The target was D-aminoacyl-tRNA deacylase from unclassified bacteria.

Target sequence: MKFLIQKVKNIKIESDLEDVYPNNILLIYIGVGRGDEKKNLEEIVSFLENLQIIDENNKFLRKLKEVKPTLIFISNITLLASFEKGRINFNQALEPKLAKEIYEKLIGIFKKRNYQVFSKEFGSYLEITSTNIGPINFFIEI

Starting minibinder sequence: SSEEEKEKVQQLFNEAMKLLRKLLKKEMKKAKSKEEKKKIKKKFKKIADELQEAFENGDAEALIKMMASFKAQLQ

Predicted structure:
């Protein structure tokens, strides 16, 4: 399962739903791939929670679970892109119905663990404006 | 314990944000123009930032006061 995690402020997401978001959040893109349906989602969330990805004065000393910043989740199939002679394919992406279930279940686990969570519907086409702080961007594959 | 206090502040923040989003939806339904919607979103963004700051400072009392205000406005 692929995660792209950004530290952002002033985020605006154009969608059918008009929302407002606080500053100093983690924006998390999730790519659900083939084989992820066999993985333990509780263990994936526990792994992520124990990562020292919290930026404090250009140092990463605290775990995600120690701060529990506001999280925004977005599904993102392009994280699963493969290229052959410049041509794109999504053969590594899990079947959409299963991927949606896993995406929703993973988000649900974060909510049960008392995180402030925002999410967009699986497969949404979105326009996102934000300021990337740092820039801090993590690519994590589990 | 200190960990219990952090968990309580987190729960208050989560509930405060939930109430704020409900109030935002109520206000947005009453808006008649794009300009009114933009003003409402700007107002609520400032309130969301205040909630975030109170949460980061561990200020449970500020969160509780803001929640009481939101509940009163939700009727």
């Amino acid at each position: 399962m692929k995660f792209l995690i950004q530290k952002v402020k002033n985020i605006k997401i154009e969608s059918d739903l008009e929302d407002v978001y606080p500053n100093n959040i983690l924006l998390i893109y999730i790519g659900v791939g083939r084989g992820d349906e066999k993985k333990n989602l509780e263990e994936i969330v526990s792994f992520l929670e124990n990562l020292q990805i919290i930026d404090e004065n250009n140092k990463f000393l605290r775990k995600l679970k120690e701060v529990k910043p506001t999280l925004i989740f977005i599904s993102n199939i392009t994280l699963l892109a493969s290229f052959e002679k410049g041509r794109i394919n999504f053969n590594q992406a899990l079947e959409p119905k299963l991927a949606k279930e896993i995406y929703e279940k993973l988000i649900g686990i974060f909510k049960k663990r008392n995180y402030q969570v925002f999410s967009k519907e699986f497969g949404s086409y979105l326009e996102i404006t934000s300021t990337n702080i740092g820039p801090i961007n993590f690519f994590i594959e589990i | 314990s200190s960990e219990e206090e952090k968990e309580k502040v987190q729960q208050l923040f989560n509930e405060a944000m939930k109430l704020l989003r409900k109030l935002l939806k109520k206000e947005m339904k009453k808006a008649k123009s794009k300009e009114e919607k933009k003003k409402i979103k700007k107002k609520f963004k400032k309130i969301a930032d205040e909630l975030q700051e109170a949460f980061e400072n561990g200020d449970a009392e500020a969160l509780i006061k803001m929640m009481a205000s939101f509940k009163a406005q939700l009727q």

All structures and outcomes were computed rather than measured, with each effect judged by comparing predicted interfaces.

## Mutant 1: positions 17 and 41

Met17 to Arg with Lys41 to Arg was a large predicted regression from the starting design. The binder's Met17 had rested against target Pro22 and Gln116, while its Lys41 only grazed target Asp19 and Val20. The mutant could not be placed reliably on the target. A charge at the packed position 17 seemed the likelier cause, although neither mutation was tested alone.

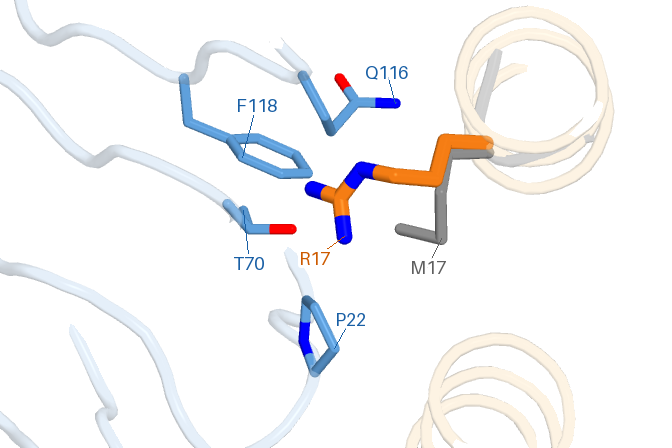
Met17 to Arg laid onto the earlier pose, with the old side chain gray, the new one orange, and target Pro22, Thr70, Gln116 and Phe118 blue. In every panel, a dashed line is a polar contact in that particular model; the description keeps to bonds found in a majority of the models.

## Mutant 2: position 10

The next mutation was Gln10 to Leu, and the outcome was a steep decline in predicted binding. Gln10 had lain against target Asn114, and with leucine no dependable binding mode emerged. Leucine is similar in size but lacks the amide, which suggested that this spot favored a polar side chain.

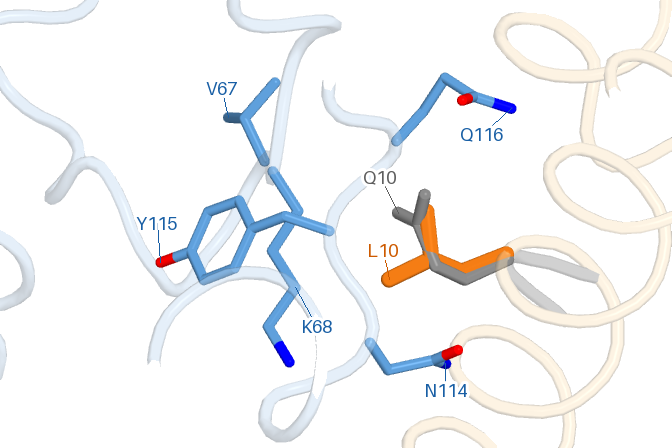
Gln10 to Leu overlaid on the earlier pose, near target Lys68, Asn114 and Gln116.

## Mutant 3: position 10

The Gln10 to Trp mutant, modelled with the target, appeared a far weaker binder than the starting design. Glutamine's contact with target Asn114 again gave way to an uncertain placement. A large aromatic ring served no better than leucine, consistent with a preference for glutamine's polarity or shape.

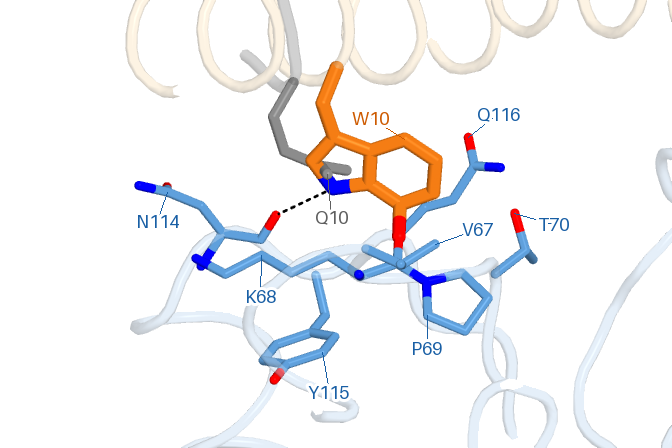
Gln10 to Trp, with target residues including Lys68, Pro69, Asn114 and Gln116.

## Mutant 4: positions 49 and 52

With Asp49 to His and Gln52 to Met present, the binder's hold was predicted to loosen sharply, so the starting design remained the current lead. On the binder's second helix, Asp49 had hydrogen-bonded to the backbone and side chain of target Asn23, and Gln52 had leaned on target Pro22. The mutant had no trustworthy pose. Disrupting the aspartate's bonds was a plausible cause, but the two mutations could not be separated.

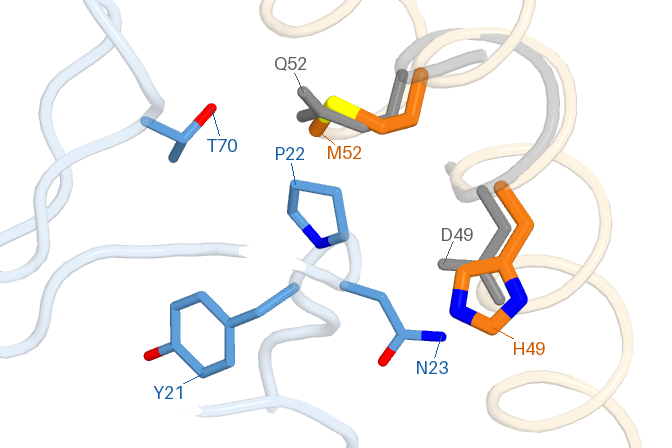
Asp49 to His and Gln52 to Met laid onto the earlier pose, beside target Tyr21, Pro22 and Asn23.

## Mutant 5: position 17

Carrying Met17 to Ile, the binder was expected to attach more firmly, and it became the current lead. Isoleucine kept methionine's contacts with target Pro22 and Gln116 and added Phe118. Elsewhere, binder Phe13 met target Pro22, and binder Gln52 met target Asn23. The compact, less flexible side chain probably fitted better against the proline and phenylalanine rings.

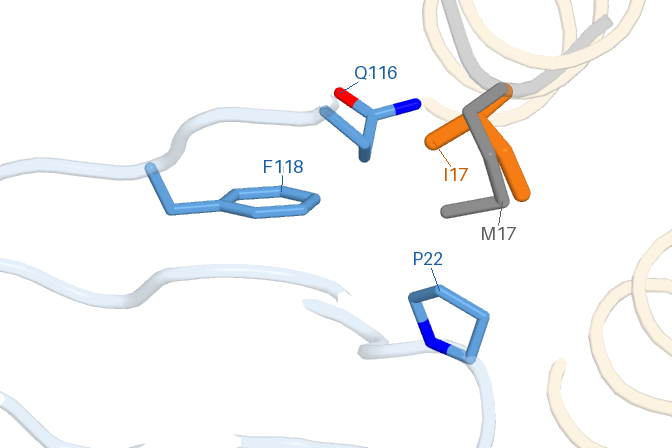
Met17 to Ile, with target Pro22, Gln116 and Phe118.

## Mutant 6: position 21

Arg21 to Asn was a large predicted improvement on the current lead and was carried forward. Arg21 had formed a salt bridge with target Asp19 in the starting design, but in the current lead it only lay against target Phe118. Asparagine instead contacted target Asp19 and hydrogen-bonded to the backbone of target Val20, a residue that binder Leu20 now reached too. The short amide apparently let the first helix settle against this loop.

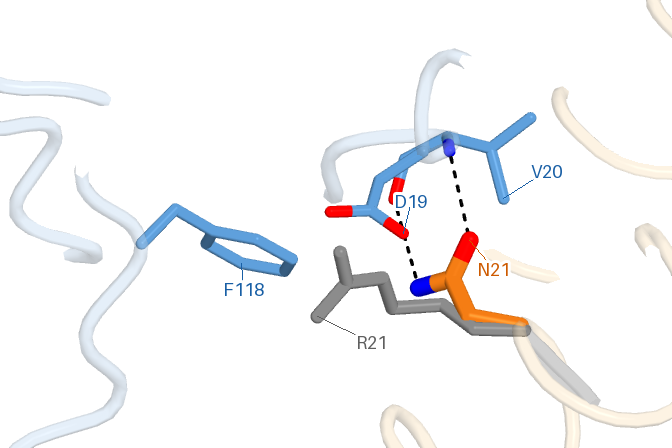
Arg21 to Asn, with target Asp19, Val20 and Phe118.

## Mutant 7: positions 11, 18 and 24

Gln11 to Ser, Lys18 to Asn and Leu24 to Phe were made together. Predicted binding improved, and all three were kept. Ser11 hydrogen-bonded to target Asn114, which glutamine had only brushed, and Asn18 lightly touched target Gln116, where lysine had lacked a steady partner. Phe24 retained leucine's contacts with target Asp19 and Val20 and extended to Glu18.

Binder Asn14 also gained backbone-mediated hydrogen bonds with target Gln116. Both the broader ring and the added bonds may have helped, but no single mutation could be credited.

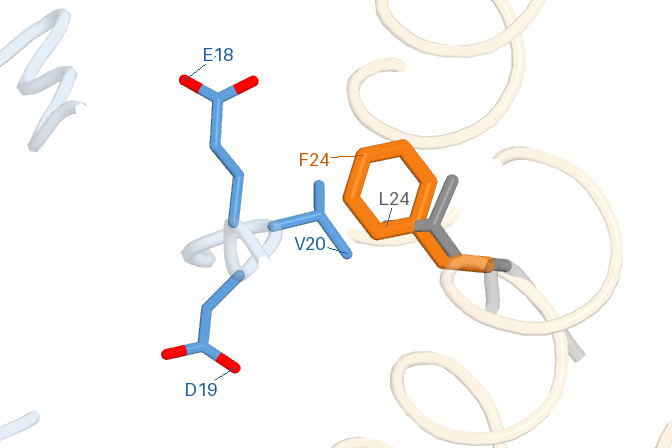
Leu24 to Phe, with target Glu18, Asp19 and Val20.

## Mutant 8: positions 14 and 52

The mutant combining Asn14 to Gln and Gln52 to Thr was modelled as a far weaker binder than the current lead. Asn14 had anchored a hydrogen-bond network with target Asn114 and Gln116, including their backbones, while Gln52 had rested on target Asn23. No reliable complex was obtained. Backbone bonds demand precise geometry, so glutamine's extra methylene may have misplaced the amide, though Thr52 could also have contributed.

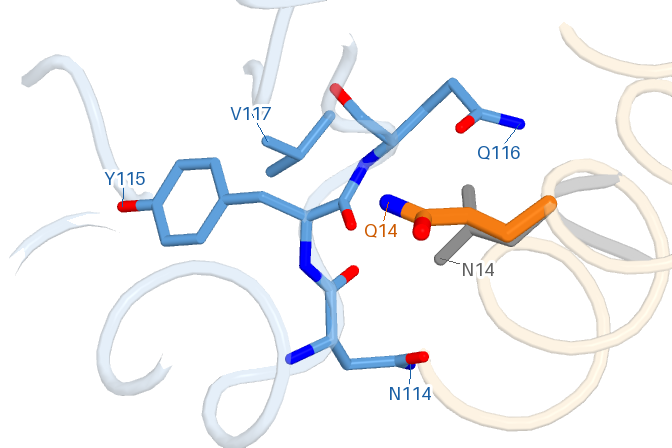
Asn14 to Gln overlaid on the earlier pose, beside target Asn114, Tyr115, Gln116 and Val117.

## Mutant 9: positions 39 and 55

With Lys39 to Glu and Phe55 to Lys in place, the binder's hold was predicted to tighten, and this mutant became the current lead. Position 39 had no stable contact before or after. Phe55 had none either, but Lys55 hydrogen-bonded to the backbones of target Val67 and Lys68. Lysine's long reach and terminal amine suit exposed carbonyls, making it the likelier contributor, though it was not tested alone.

Binder Ala48 also met target Pro22, and binder Asp49 regained its bond to the backbone of target Asn23. Binder Ser11 lost its bond to target Asn114.

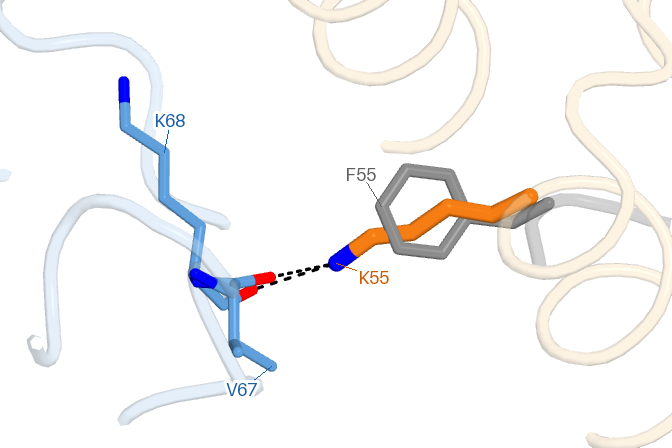
Phe55 to Lys, with target Val67 and Lys68.

## Mutant 10: positions 8, 17 and 69

Lys8 to Arg, Ile17 to Leu and Ser69 to Asp together gave a predicted regression from the current lead. Positions 8 and 69 stayed out of steady contact, and Leu17 touched target Pro22, Gln116 and Phe118 as isoleucine had. However, binder Phe13 lost target Pro22, and binder Gln52 shifted from target Asn23 to Pro22. The neighboring contacts that had arrived with Ile17 were thus undone, hinting that its branching mattered, although the other mutations could not be excluded.

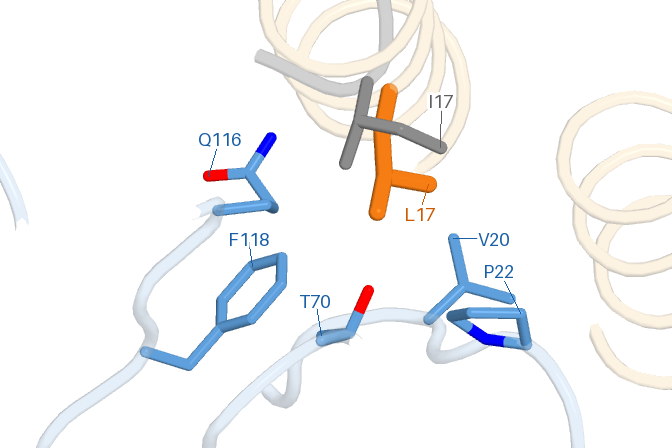
Ile17 to Leu, with target residues including Pro22, Gln116 and Phe118.

## Mutant 11: position 44

The binder received Phe44 to Ala, with essentially no change in predicted binding, and the current lead stood. Alanine still contacted target Val20, as phenylalanine had, although binder Asn21 stopped resting against target Asp19. The aromatic ring therefore seemed dispensable here.

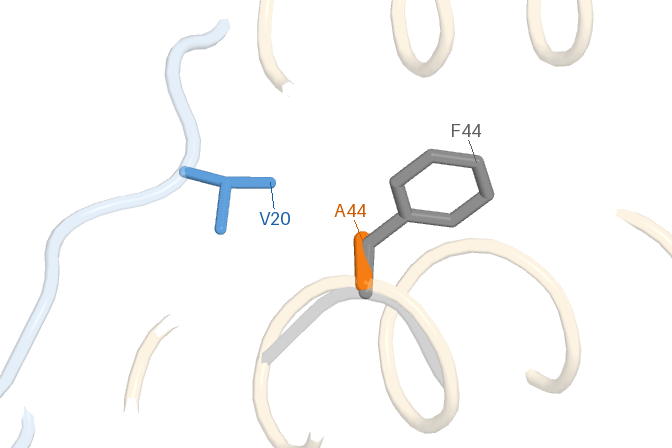
Phe44 to Ala, beside target Val20.

## Mutant 12: position 11

Modelled in the complex, the Ser11 to Arg mutant seemed to bind about as well as the current lead and was not kept. Serine had only skimmed target Asn114, whereas arginine lay against it. The added contact brought no evident benefit, suggesting that this position tolerated polar side chains of very different sizes.

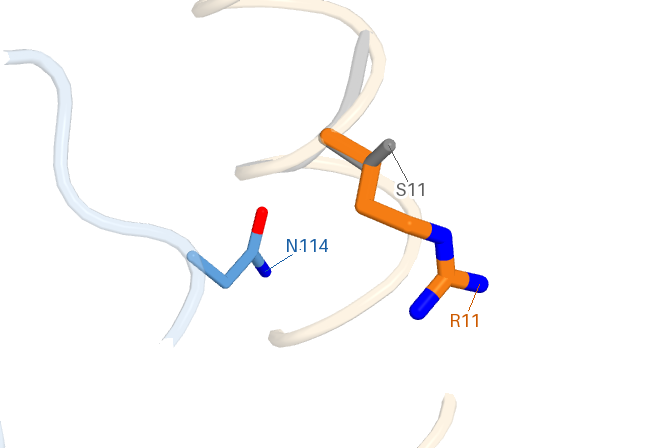
Ser11 to Arg, beside target Asn114.

## Mutant 13: position 13

With Phe13 to Leu, the binder's hold was predicted to loosen relative to the current lead. Phenylalanine had spanned target Pro22 and Gln116, but leucine made only a glancing contact with Gln116. Hydrogen bonds from binder Asn18 to target Gln116 and from binder Lys55 to the backbone of target Lys68 also disappeared. New packing of binder Lys45 on target Val20 and binder Asp49 on target Asn23 did not compensate. The ring's breadth probably helped bridge the two target loops.

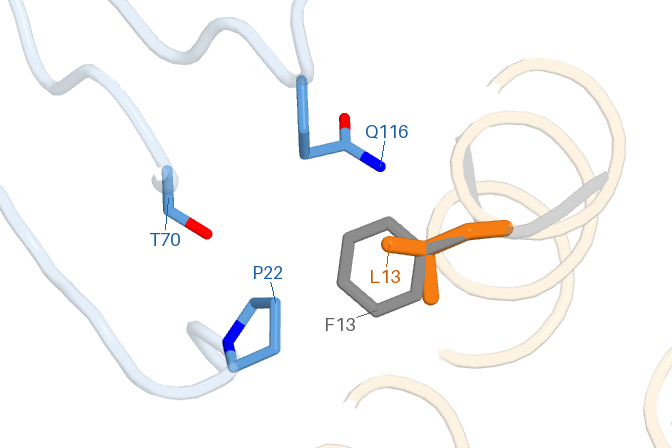
Phe13 to Leu, with target Pro22, Thr70 and Gln116.

## Mutant 14: positions 14 and 28

Carrying Asn14 to Ser and Met28 to His, the binder was expected to attach far less firmly than the current lead. Serine still touched and hydrogen-bonded to target Gln116, but lost asparagine's bonds to target Asn114 and to the target backbone. His28 gave up methionine's faint contact with target Glu18.

Binder Leu20 and Phe24 also lost target Val20 and Asp19, respectively, while binder Gln10 gained a bond to the backbone of target Asn114. Serine was probably too short to sustain the network, though His28 may have shared responsibility.

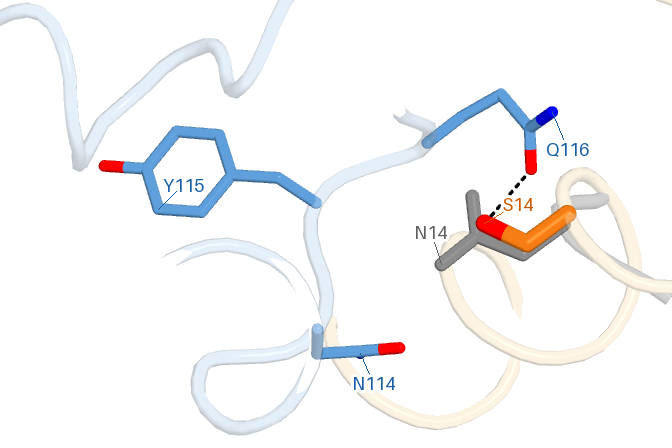
Asn14 to Ser, with target Asn114, Tyr115 and Gln116.

## Mutant 15: positions 10, 17 and 41

Gln10 to Met, Ile17 to Glu and Lys41 to Leu amounted to a large predicted regression from the current lead. Gln10 had contacted target Lys68 and Asn114, Ile17 had sat against target Pro22, Gln116 and Phe118, and Lys41 had formed a salt bridge with target Glu18. The mutant found no convincing placement. Any of the three could have mattered, since they removed an amide, put a charge against a largely nonpolar patch and removed a salt-bridge partner.

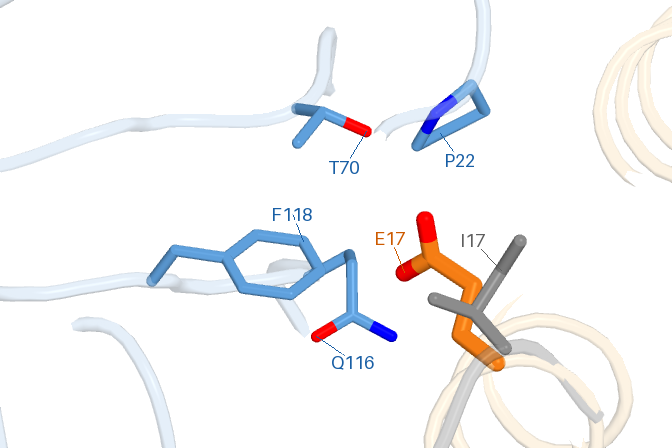
Ile17 to Glu laid onto the earlier pose, with target Pro22, Thr70, Gln116 and Phe118.

## Mutant 16: position 7

The mutation Glu7 to Thr left predicted binding about the same, and the current lead was retained. Threonine lost glutamate's salt bridge with target Lys68 and its side-chain bond to target Asn114, but the bond from its own backbone to Asn114 survived. Binder Ser11 also regained a bond to that residue. Either the salt bridge contributed little or the new bond offset the losses.

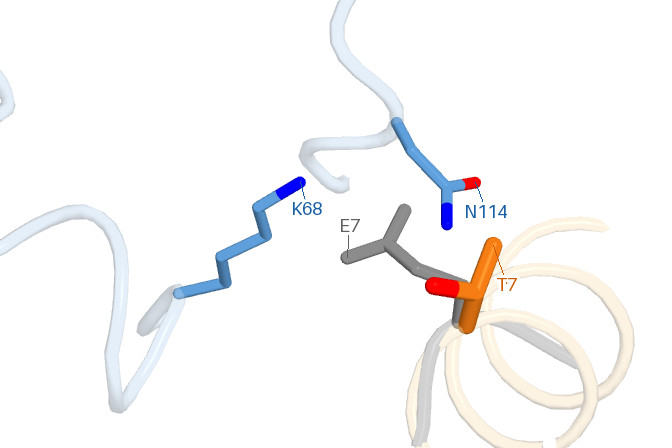
Glu7 to Thr, with target Lys68 and Asn114.

## Mutant 17: positions 14, 24 and 55

The mutant with Asn14 to Val, Phe24 to Tyr and Lys55 to Ile was modelled as a far weaker binder than the current lead, and it sat differently on the target. Val14 lay against target Gln116 and Phe118 without asparagine's hydrogen bonds. Tyr24 contacted target Asp16 and Leu17 instead of Glu18, Asp19 and Val20, and Ile55 lost lysine's bonds to target Val67 and Lys68. Removing the polar anchors plausibly let the binder shift, but individual effects could not be resolved.

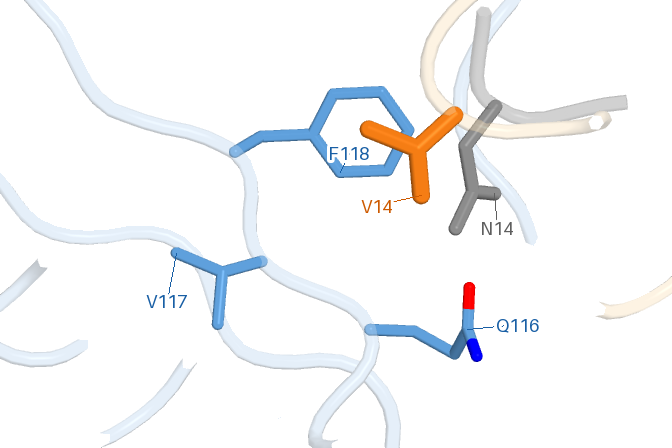
Asn14 to Val, with the old binder laid onto the new pose beside target Gln116, Val117 and Phe118.

## The resulting design

The best design was mutant 9, predicted to bind far better than the starting design. It carried Gln11 to Ser, Met17 to Ile, Lys18 to Asn, Arg21 to Asn, Leu24 to Phe, Lys39 to Glu and Phe55 to Lys.

Final sequence: SSEEEKEKVQSLFNEAINLLNKLFKKEMKKAKSKEEKKEIKKKFKKIADELQEAKENGDAEALIKMMASFKAQLQ

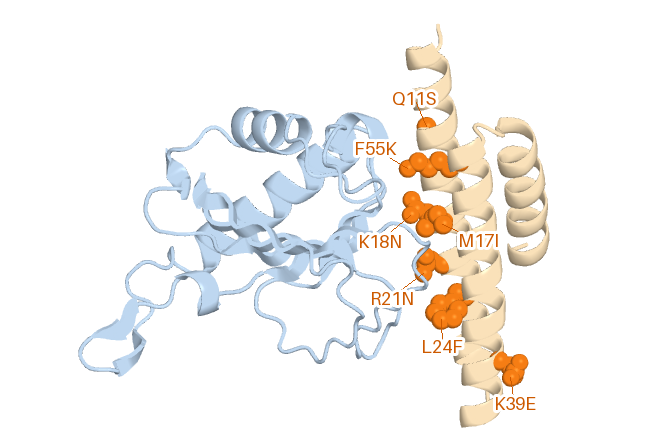
The whole final complex, with the target pale blue, the binder pale orange and side chains that differ from the start as orange spheres.

## What this target wants from a binder

The predictions favored a first helix that joined two target loops, Glu18 to Asn23 and Asn114 to Gln116, through nonpolar packing flanked by amides. The clearest evidence came from single mutations in the binder: Ile17 against target Pro22 and Phe118, aromatic Phe13 across target Pro22 and Gln116, a short Asn21 bonding to the backbone of target Val20, and polar Gln10 beside target Asn114.

Combined mutations gave less direct support to binder Asn14, although every mutant that replaced it fared far worse. They also favored a broad Phe24 over target Glu18 to Val20 and, on the second helix, Asp49 bonding to target Asn23 and Lys55 reaching the backbone of target Val67 and Lys68.

The predictions disfavored hydrophobic replacements at binder position 10 and leucine at 13. With less certainty, they argued against a charge or leucine at 17, a longer, shorter or nonpolar side chain at 14, and replacing Asp49 and Gln52 together. Binder positions 7, 11 and 44 each tolerated a substantial substitution and appeared to offer the most freedom within the interface.